# A minibinder against a TIGR02444 family protein

The binder covers a mostly helical surface of a TIGR02444 family protein from Aurantiacibacter atlanticus. Leucines, valines, a phenylalanine and a tryptophan form a hydrophobic patch there, bordered by arginines and glutamates. All structures and binding effects described here come from computation, not experiment.

Target sequence, possibly one domain of the protein: MATSCITLQDSFGFDVNILLLCFWMAESRRSALEAKDIQALALGAGDANDRLVRPLRRIRRWFKDWEQGAISAKLEASAYQALKVAELQAERVSQSCLVAGLTTDRLHRALTTETAARSSLQNYREVMEASERSEVELNDLIAKVLF

Starting binder, 72 residues: SKEEVKKILKELLEKIEKGEMTPEEAVKDFFEQIKGLSPEEEDKAGFQMMRAKMKYGPDEAPEQVLELLENN

Folding the sequences together gives this model.
């Protein structure tokens, strides 16, 4: 797991799925997302992330650390797996909302993959009003995902 | 379709196992092959691969995407 991704999410409030979309648009279409597009995506996908993904993740993490001697190890493992699957399905819902919101019609610019990704991430930094510290984490993530 | 993506991944994983491709080369070839899908299917498959690269690294990503698709 990329540490930079966790830090960007937990310390700077970035949505991992929007980060991934920036990279996918750069790879597939050589296109940067504008700040306006990123803001619209965050508003549209934010409900699924806030109402499904994050609550399920909190429940799963709480259950992982919950020590209950009356429950067999087998039952505990089974319940944890069900929570993990539910969280994965919720992430797919959020991803589907993001992909649908992009539509393919704003596609194909004459940028390099790296230039497109950097432009999108700079725009996302501006939308989030993130400090310069986030730039270090974004540069590390670019190196891991693109190179 | 989902079955087309699984078929692509199985073939690429065989080539990796045989030493005919590196995982990095396989991911690049995957991105080229999914262009033959509908735009929606291409975006779904490409997003899943990109996520697997970020989460597991490029060496593990093709196998992780196949596992995801087989469990759903």
């Amino acid at each position: 797991m990329a540490t930079s991704c966790i830090t960007l999410q937990d310390s700077f409030g970035f949505d991992v799925n929007i980060l991934l979309l920036c990279f996918w648009m750069a790879e597939s279409r050589r296109s940067a997302l504008e700040a306006k597009d990123i803001q619209a995506l965050a508003l549209g996908a934010g409900d699924a992330n806030d109402r499904l993904v994050r609550p399920l993740r909190r429940i799963r993490r709480w259950f992982k650390d919950w020590e209950q001697g009356a429950i067999s190890a087998k039952l505990e493992a089974s319940a944890y797996q069900a929570l993990k699957v539910a969280e994965l399905q919720a992430e797919r819902v959020s991803q589907s909302c993001l992909v649908a919101g992009l539509t393919t019609d704003r596609l194909h610019r004459a940028l390099t993959t790296e230039t497109a990704a950097r432009s999108s991430l700079q725009n996302y930094r501006e939308v989030m009003e993130a400090s310069e510290r986030s730039e270090v984490e974004l540069n590390d993530l670019i190196a891991k995902v693109l190179f | 379709s989902k079955e087309e993506v699984k078929k692509i991944l199985k073939e690429l994983l065989e080539k990796i196992e045989k030493g005919e491709m590196t995982p990095e080369e396989a991911v690049k070839d995957f991105f080229e092959q999914i262009k033959g899908l509908s735009p929606e299917e291409e975006d779904k498959a490409g997003f899943q691969m990109m996520r697997a690269k970020m989460k597991y690294g490029p060496d593990e990503a093709p196998e992780q995407v196949l596992e995801l698709l087989e469990n759903n």

The binder's third helix lays F47, M50 and M54 across the patch, while F31 and I34 from its second helix meet target W24. Mutations are always in the binder. Each variant is built on and compared with the template, the best design up to that point.

## The edges of the patch

P58→L replaces a loop proline that has no lasting contact with the target. The variant is a much poorer predicted binder. The leucine finds no partner either, though binder L68 now meets target L88. Contacts do not explain the loss; proline's rigidity may help shape the loop.

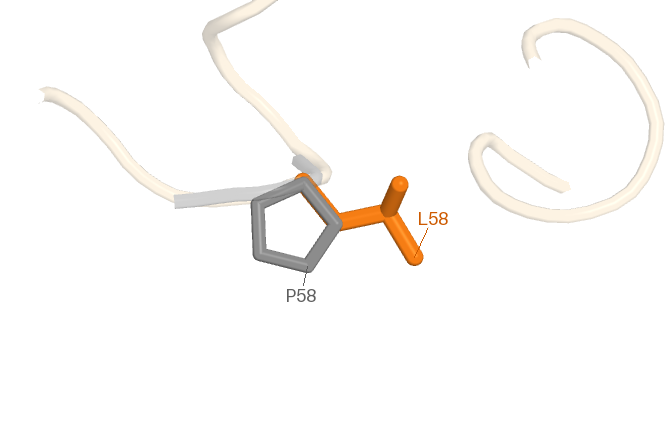
P58→L with the old binder overlaid on the new pose, old side chain gray and new orange; target residues, blue in close-ups, are too distant to appear. Dashes in these pictures mark polar contacts in a single prediction; some don't hold up in repeat predictions, and the text doesn't count them.

F31→Y, D43→E and K55→I come together. F31 rests against target W24 and E27, D43 hydrogen-bonds to target W24 and pairs with R29, and K55 lies against target M1, with a hydrogen bond between their backbones. This is a poorer predicted binder. The pose moves, Y31 loses its hold, E43 keeps only nonpolar contact with target W24, and I55 merely grazes the target. Any of these losses could contribute.

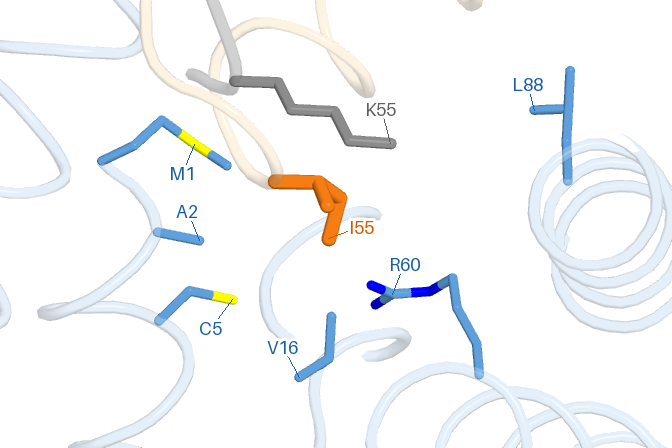
K55→I near target M1, A2, C5, V16, R60 and L88.

## Helix 3 along target F23 and W24

M50→E puts an acid in place of a methionine nestled among target F23, W24, E27 and V145. A far poorer predicted binder results, with no reliable placement on the target. Burying a carboxylate among hydrophobic groups, beside another glutamate, is probably costly.

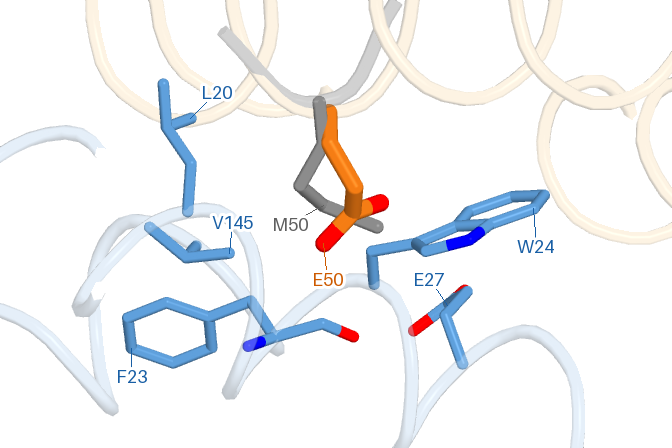
M50→E among target L20, F23, W24, E27 and V145.

The next variant combines E42→M, D43→V and K53→R. E42 only brushes target W24, D43 bonds to target W24 and R29, and K53 hydrogen-bonds to the backbone of target V145. It is a much poorer predicted binder. Its position is too uncertain to read contacts from, so no single mutation can be blamed.

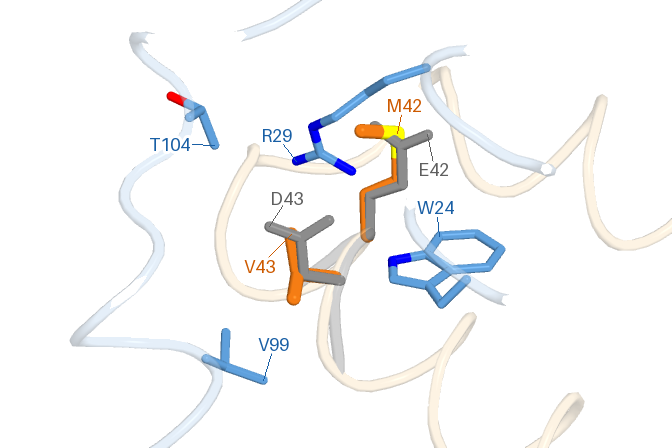
D43→V and E42→M, overlaid on the template's pose, near target W24, R29, V99 and T104.

M50→H brings a small polar ring to the methionine's site between target F23, W24 and V145. This too is a far poorer predicted binder, lacking a dependable pose. Histidine is stiffer than methionine, and its nitrogens may go without hydrogen-bond partners here.

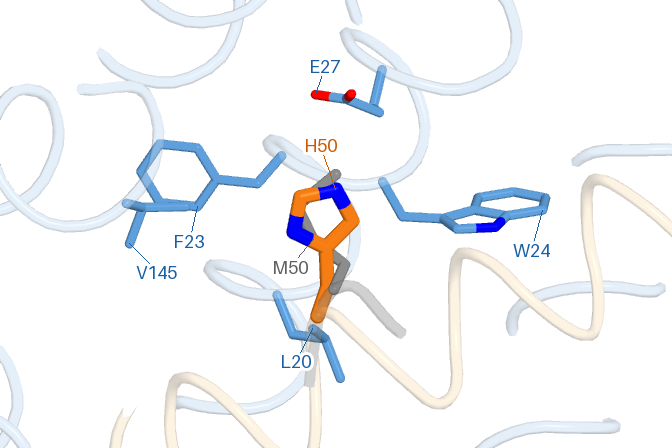
M50→H with target L20, F23, W24, E27 and V145.

G46→Y adds a large ring where glycine just grazes target W24. The outcome is a much poorer predicted binder that settles into no clear position. The helix probably passes too close to the tryptophan to leave room for tyrosine.

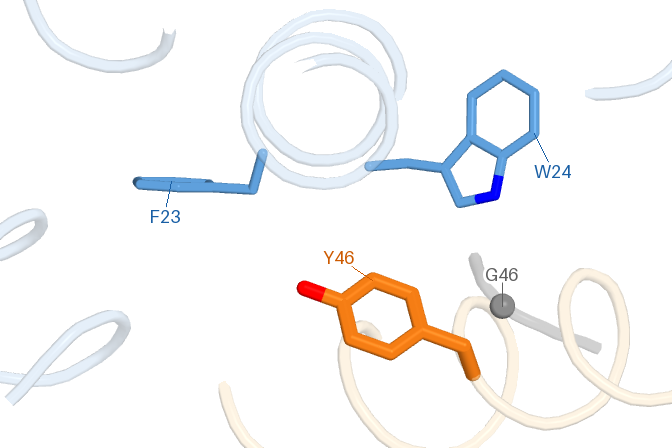
G46→Y beside target F23 and W24.

With M50→R, a positive charge replaces the methionine that touches target E27 and the hydrophobic patch. The variant is a far poorer predicted binder, and its pose is unresolved. Arginine could in principle pair with that glutamate, but the site appears to need nonpolar packing more.

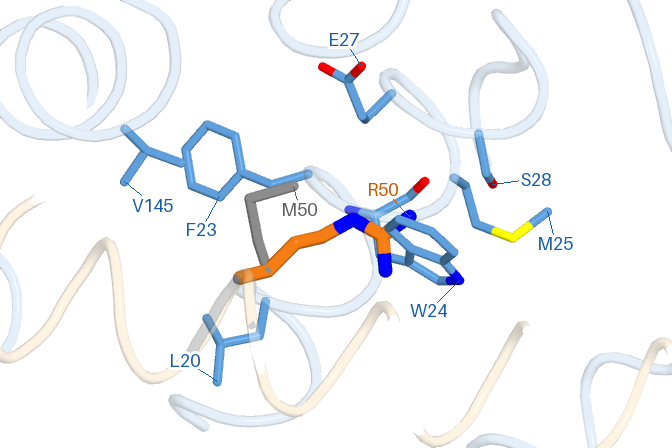
M50→R, overlaid on the template's pose, near target F23, W24, E27 and V145.

M50→W arrives with K53→T and N72→Q. Besides the methionine's packing, these alter K53's bond to the target V145 backbone and N72's hydrogen bonds to target Q89 and R92. Together they give a much poorer predicted binder with no trustworthy pose. Tryptophan may be too bulky for a site suited to a slim, flexible chain, although its effect is not isolated.

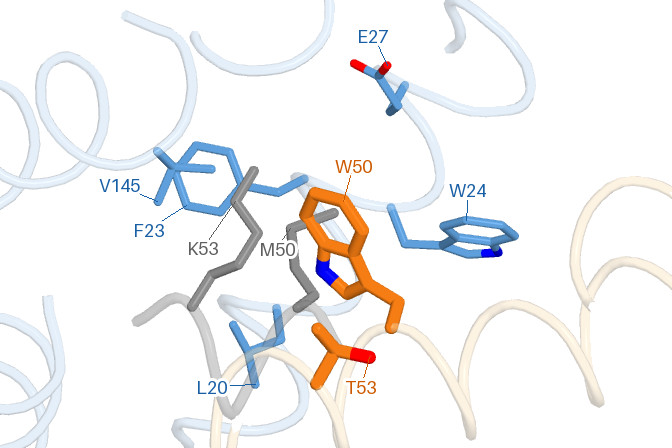
M50→W and K53→T near target L20, F23, W24, E27 and V145.

## The rim around target E91 and R92

K44→E reverses the charge of a helix 3 residue that has no stable partner on the target. The variant is a better predicted binder and becomes the template. E44 forms a salt bridge with target R92, which gives up its hydrogen bond to binder N72. Binder M54 also reaches target M1, and binder L68 meets target L88. The gain likely comes from offering the arginine an opposite charge.

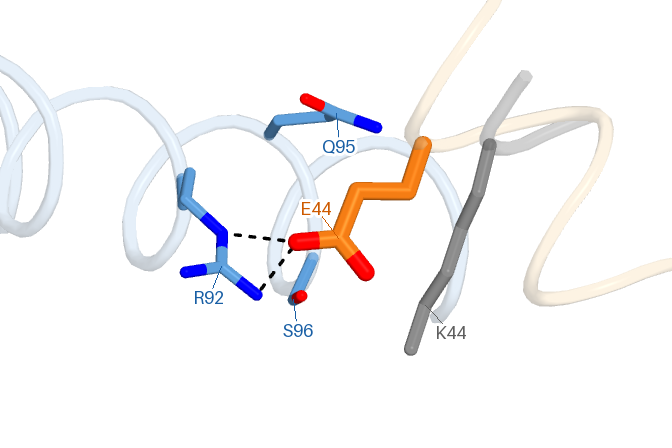
K44→E near target R92, Q95 and S96.

E44→D shortens the acid paired with target R92 by one carbon. This makes a better predicted binder, and D44 is carried forward. The salt bridge persists, while binder R51 loses its hydrogen bond to target N17. The contacts show no clear cause, though a shorter chain may lose less freedom on pairing.

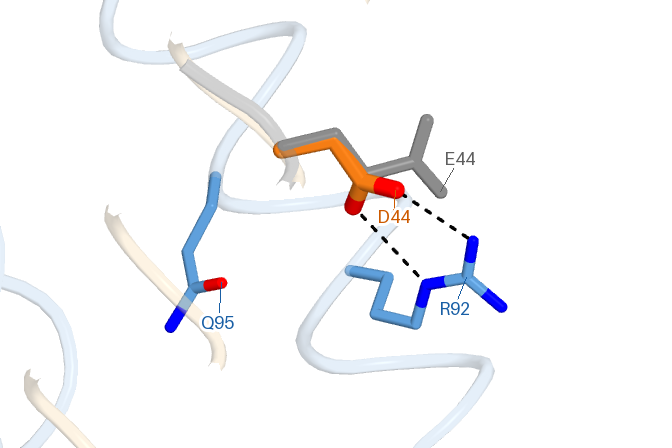
E44→D beside target R92 and Q95.

V27→S, D43→A and R51→E are made at once. Binder V27 has no regular contact, D43 still bonds to target W24 and R29, and R51 lies on target L20 while pairing with E91. The combination is a better predicted binder, and all three mutations enter the template.

S27 lightly touches target E27, A43 sits against target W24 and V99, and E51 stays on target L20. Binder F31 and K35 gain contacts with target S28, while binder K53 leaves target V145. The salt bridges from positions 43 and 51 are gone, so closer nonpolar packing may outweigh them, but the credit cannot be divided among the mutations.

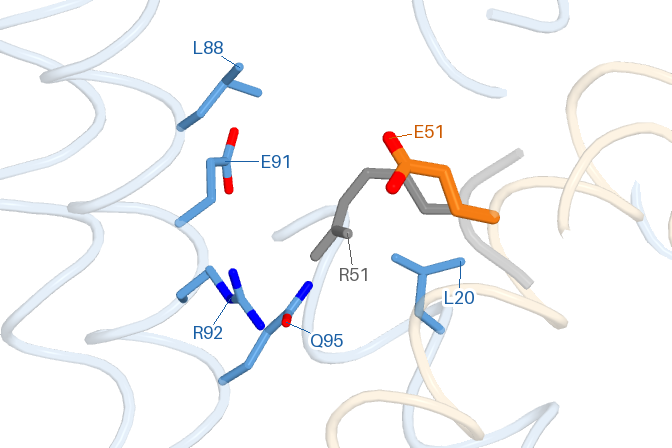
R51→E near target L20, L88, E91, R92 and Q95.

## The faces of helices 2 and 3

F31→L removes the ring that lies against target W24, E27 and S28. The variant is an about equally good predicted binder, and the template keeps F31. Leucine touches only target E27, while binder K53 returns to target V145. The ring's additional contacts seem to be dispensable or offset.

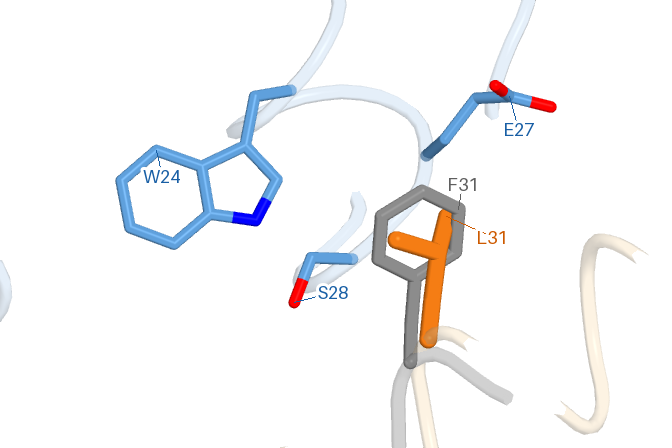
F31→L beside target W24, E27 and S28.

F47→H changes the ring that spans target L20, L21, W24, Q95 and V99. Here the result is a much poorer predicted binder. Histidine retains only target L20 and W24, the binder shifts, and helix 2 loses contacts with target W24 and S28. A smaller, polar ring probably fills this hydrophobic hollow badly.

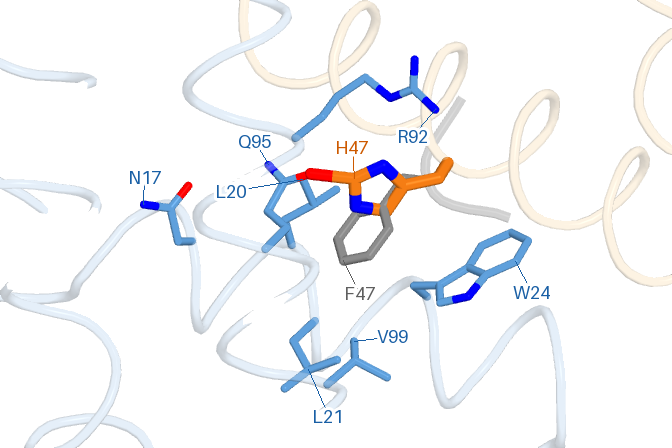
F47→H among target N17, L20, L21, W24, R92, Q95 and V99.

Another variant carries E42→Y, E51→M and P58→E. In the template, E42 leans on target W24 and pairs with R29, E51 touches target L20, and P58 rests on target F147. It is a far poorer predicted binder, with no credible docking position. Losing the salt bridge or the proline could each matter, but their effects are not separated.

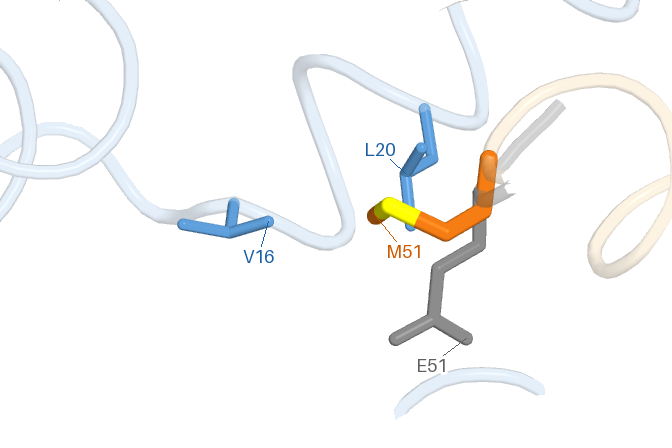
E51→M, overlaid on the template's pose, near target V16 and L20.

G46→N, F47→Y and G57→Y enlarge the central phenylalanine and two glycines, which skim target W24 and K144 respectively. This set yields a much poorer predicted binder whose placement is uncertain. Crowding at position 46 would agree with the earlier tyrosine there, though either other mutation may contribute.

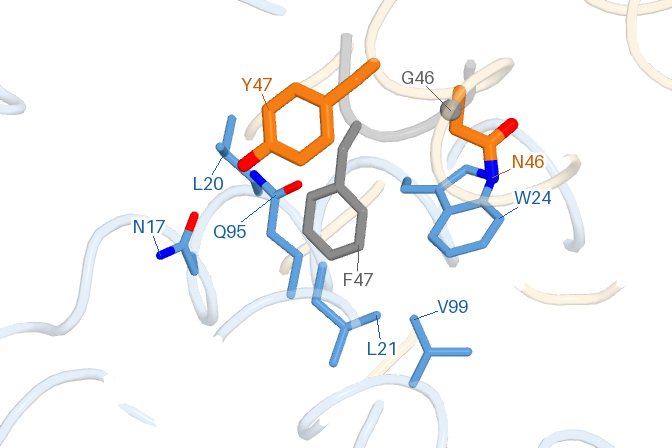
F47→Y and G46→N, overlaid on the template's pose, near target L20, L21, W24, Q95 and V99.

K35→D replaces a lysine that hydrogen-bonds to the backbone of target S28 and lies along target R29 despite their like charges. The variant is a poorer predicted binder. D35 does form a salt bridge with target R29, but the backbone bond and the packing disappear. The lysine's reach apparently counts for more than matching the charge.

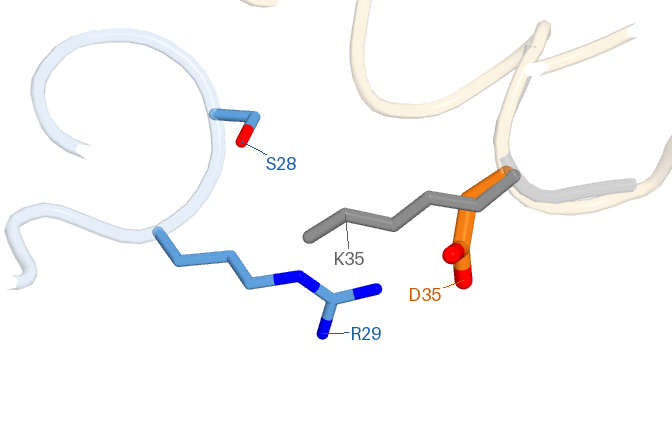
K35→D beside target S28 and R29.

E42→T, A43→V and E51→D alter the binder's partner for target R29, the alanine against target W24 and V99, and the glutamate on target L20. They produce a far poorer predicted binder. T42 loses the salt bridge, V43 keeps the alanine's contacts, and D51 stays on L20 but lies near the like charge of target E91. Both electrostatic changes are plausible causes, and two β-branched residues may also weaken the helix.

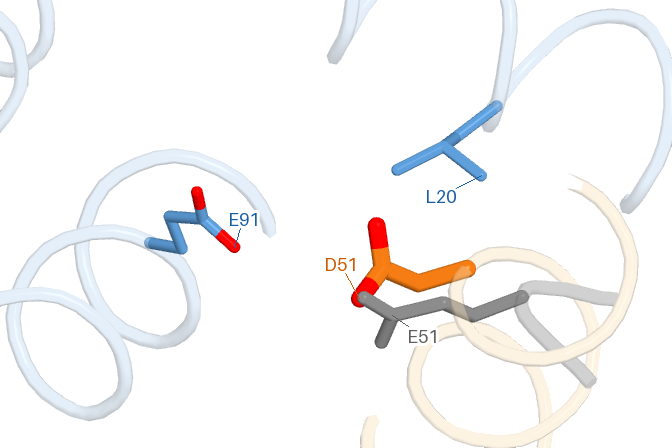
E51→D near target L20 and E91.

F31→L, F47→V and K55→R replace both interface phenylalanines, which each touch target W24, and a lysine that grazes target M1 and K144. This variant is a much poorer predicted binder. The pose changes: V47 misses target W24 and V99, L31 keeps W24 and S28, and R55 has no lasting contact. Binder K35 also leaves target S28 and R29. Since F31→L alone changes little, suspicion falls mainly on the smaller side chain at 47, without proof.

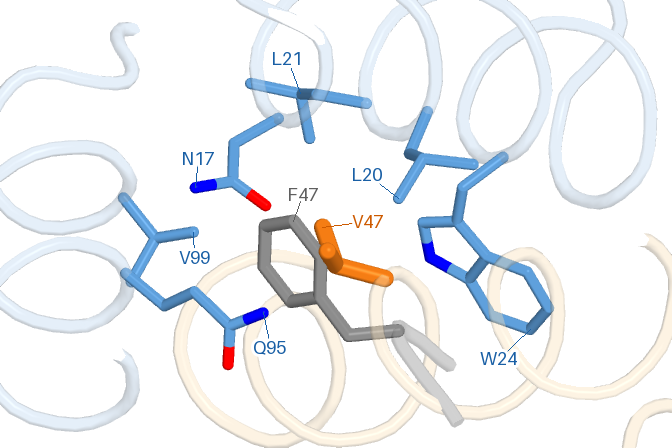
F47→V among target N17, L20, L21, W24, Q95 and V99.

## The whole interface

The best design overall carries V27→S, D43→A, K44→D and R51→E. It is a far better predicted binder than the start, and its interface is modelled with confidence.

Final sequence: SKEEVKKILKELLEKIEKGEMTPEEASKDFFEQIKGLSPEEEADAGFQMMEAKMKYGPDEAPEQVLELLENN

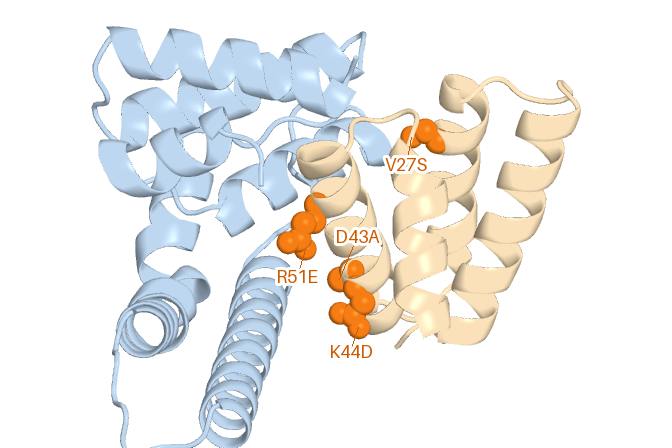
The final complex, with the target pale blue, the binder pale orange and side chains that differ from the start as orange spheres.

The predictions favor a hydrophobic core on helix 3. That means phenylalanine at 47 to span target L20, L21, W24 and V99, and methionine at 50 against target F23 and W24. Binder M54, never varied, extends this core to target C5, L141 and V145. They also favor glycine at 46 and proline at 58, while position 31 accepts phenylalanine or leucine.

At the rim, the predictions favor an acid at 44, preferably aspartate, which pairs with target R92 when introduced, although that pair is not among the final model's main contacts. Lysine suits position 35, where it reaches the target S28 backbone. In the final model, binder E42 pairs with target R29 and binder K53 with target E27. S27, A43 and E51 are supported only as a set.

The changes to avoid, by these predictions, are charged or polar residues in the core, bulk at 46, and trading packing and a backbone hydrogen bond at 35 for a salt bridge.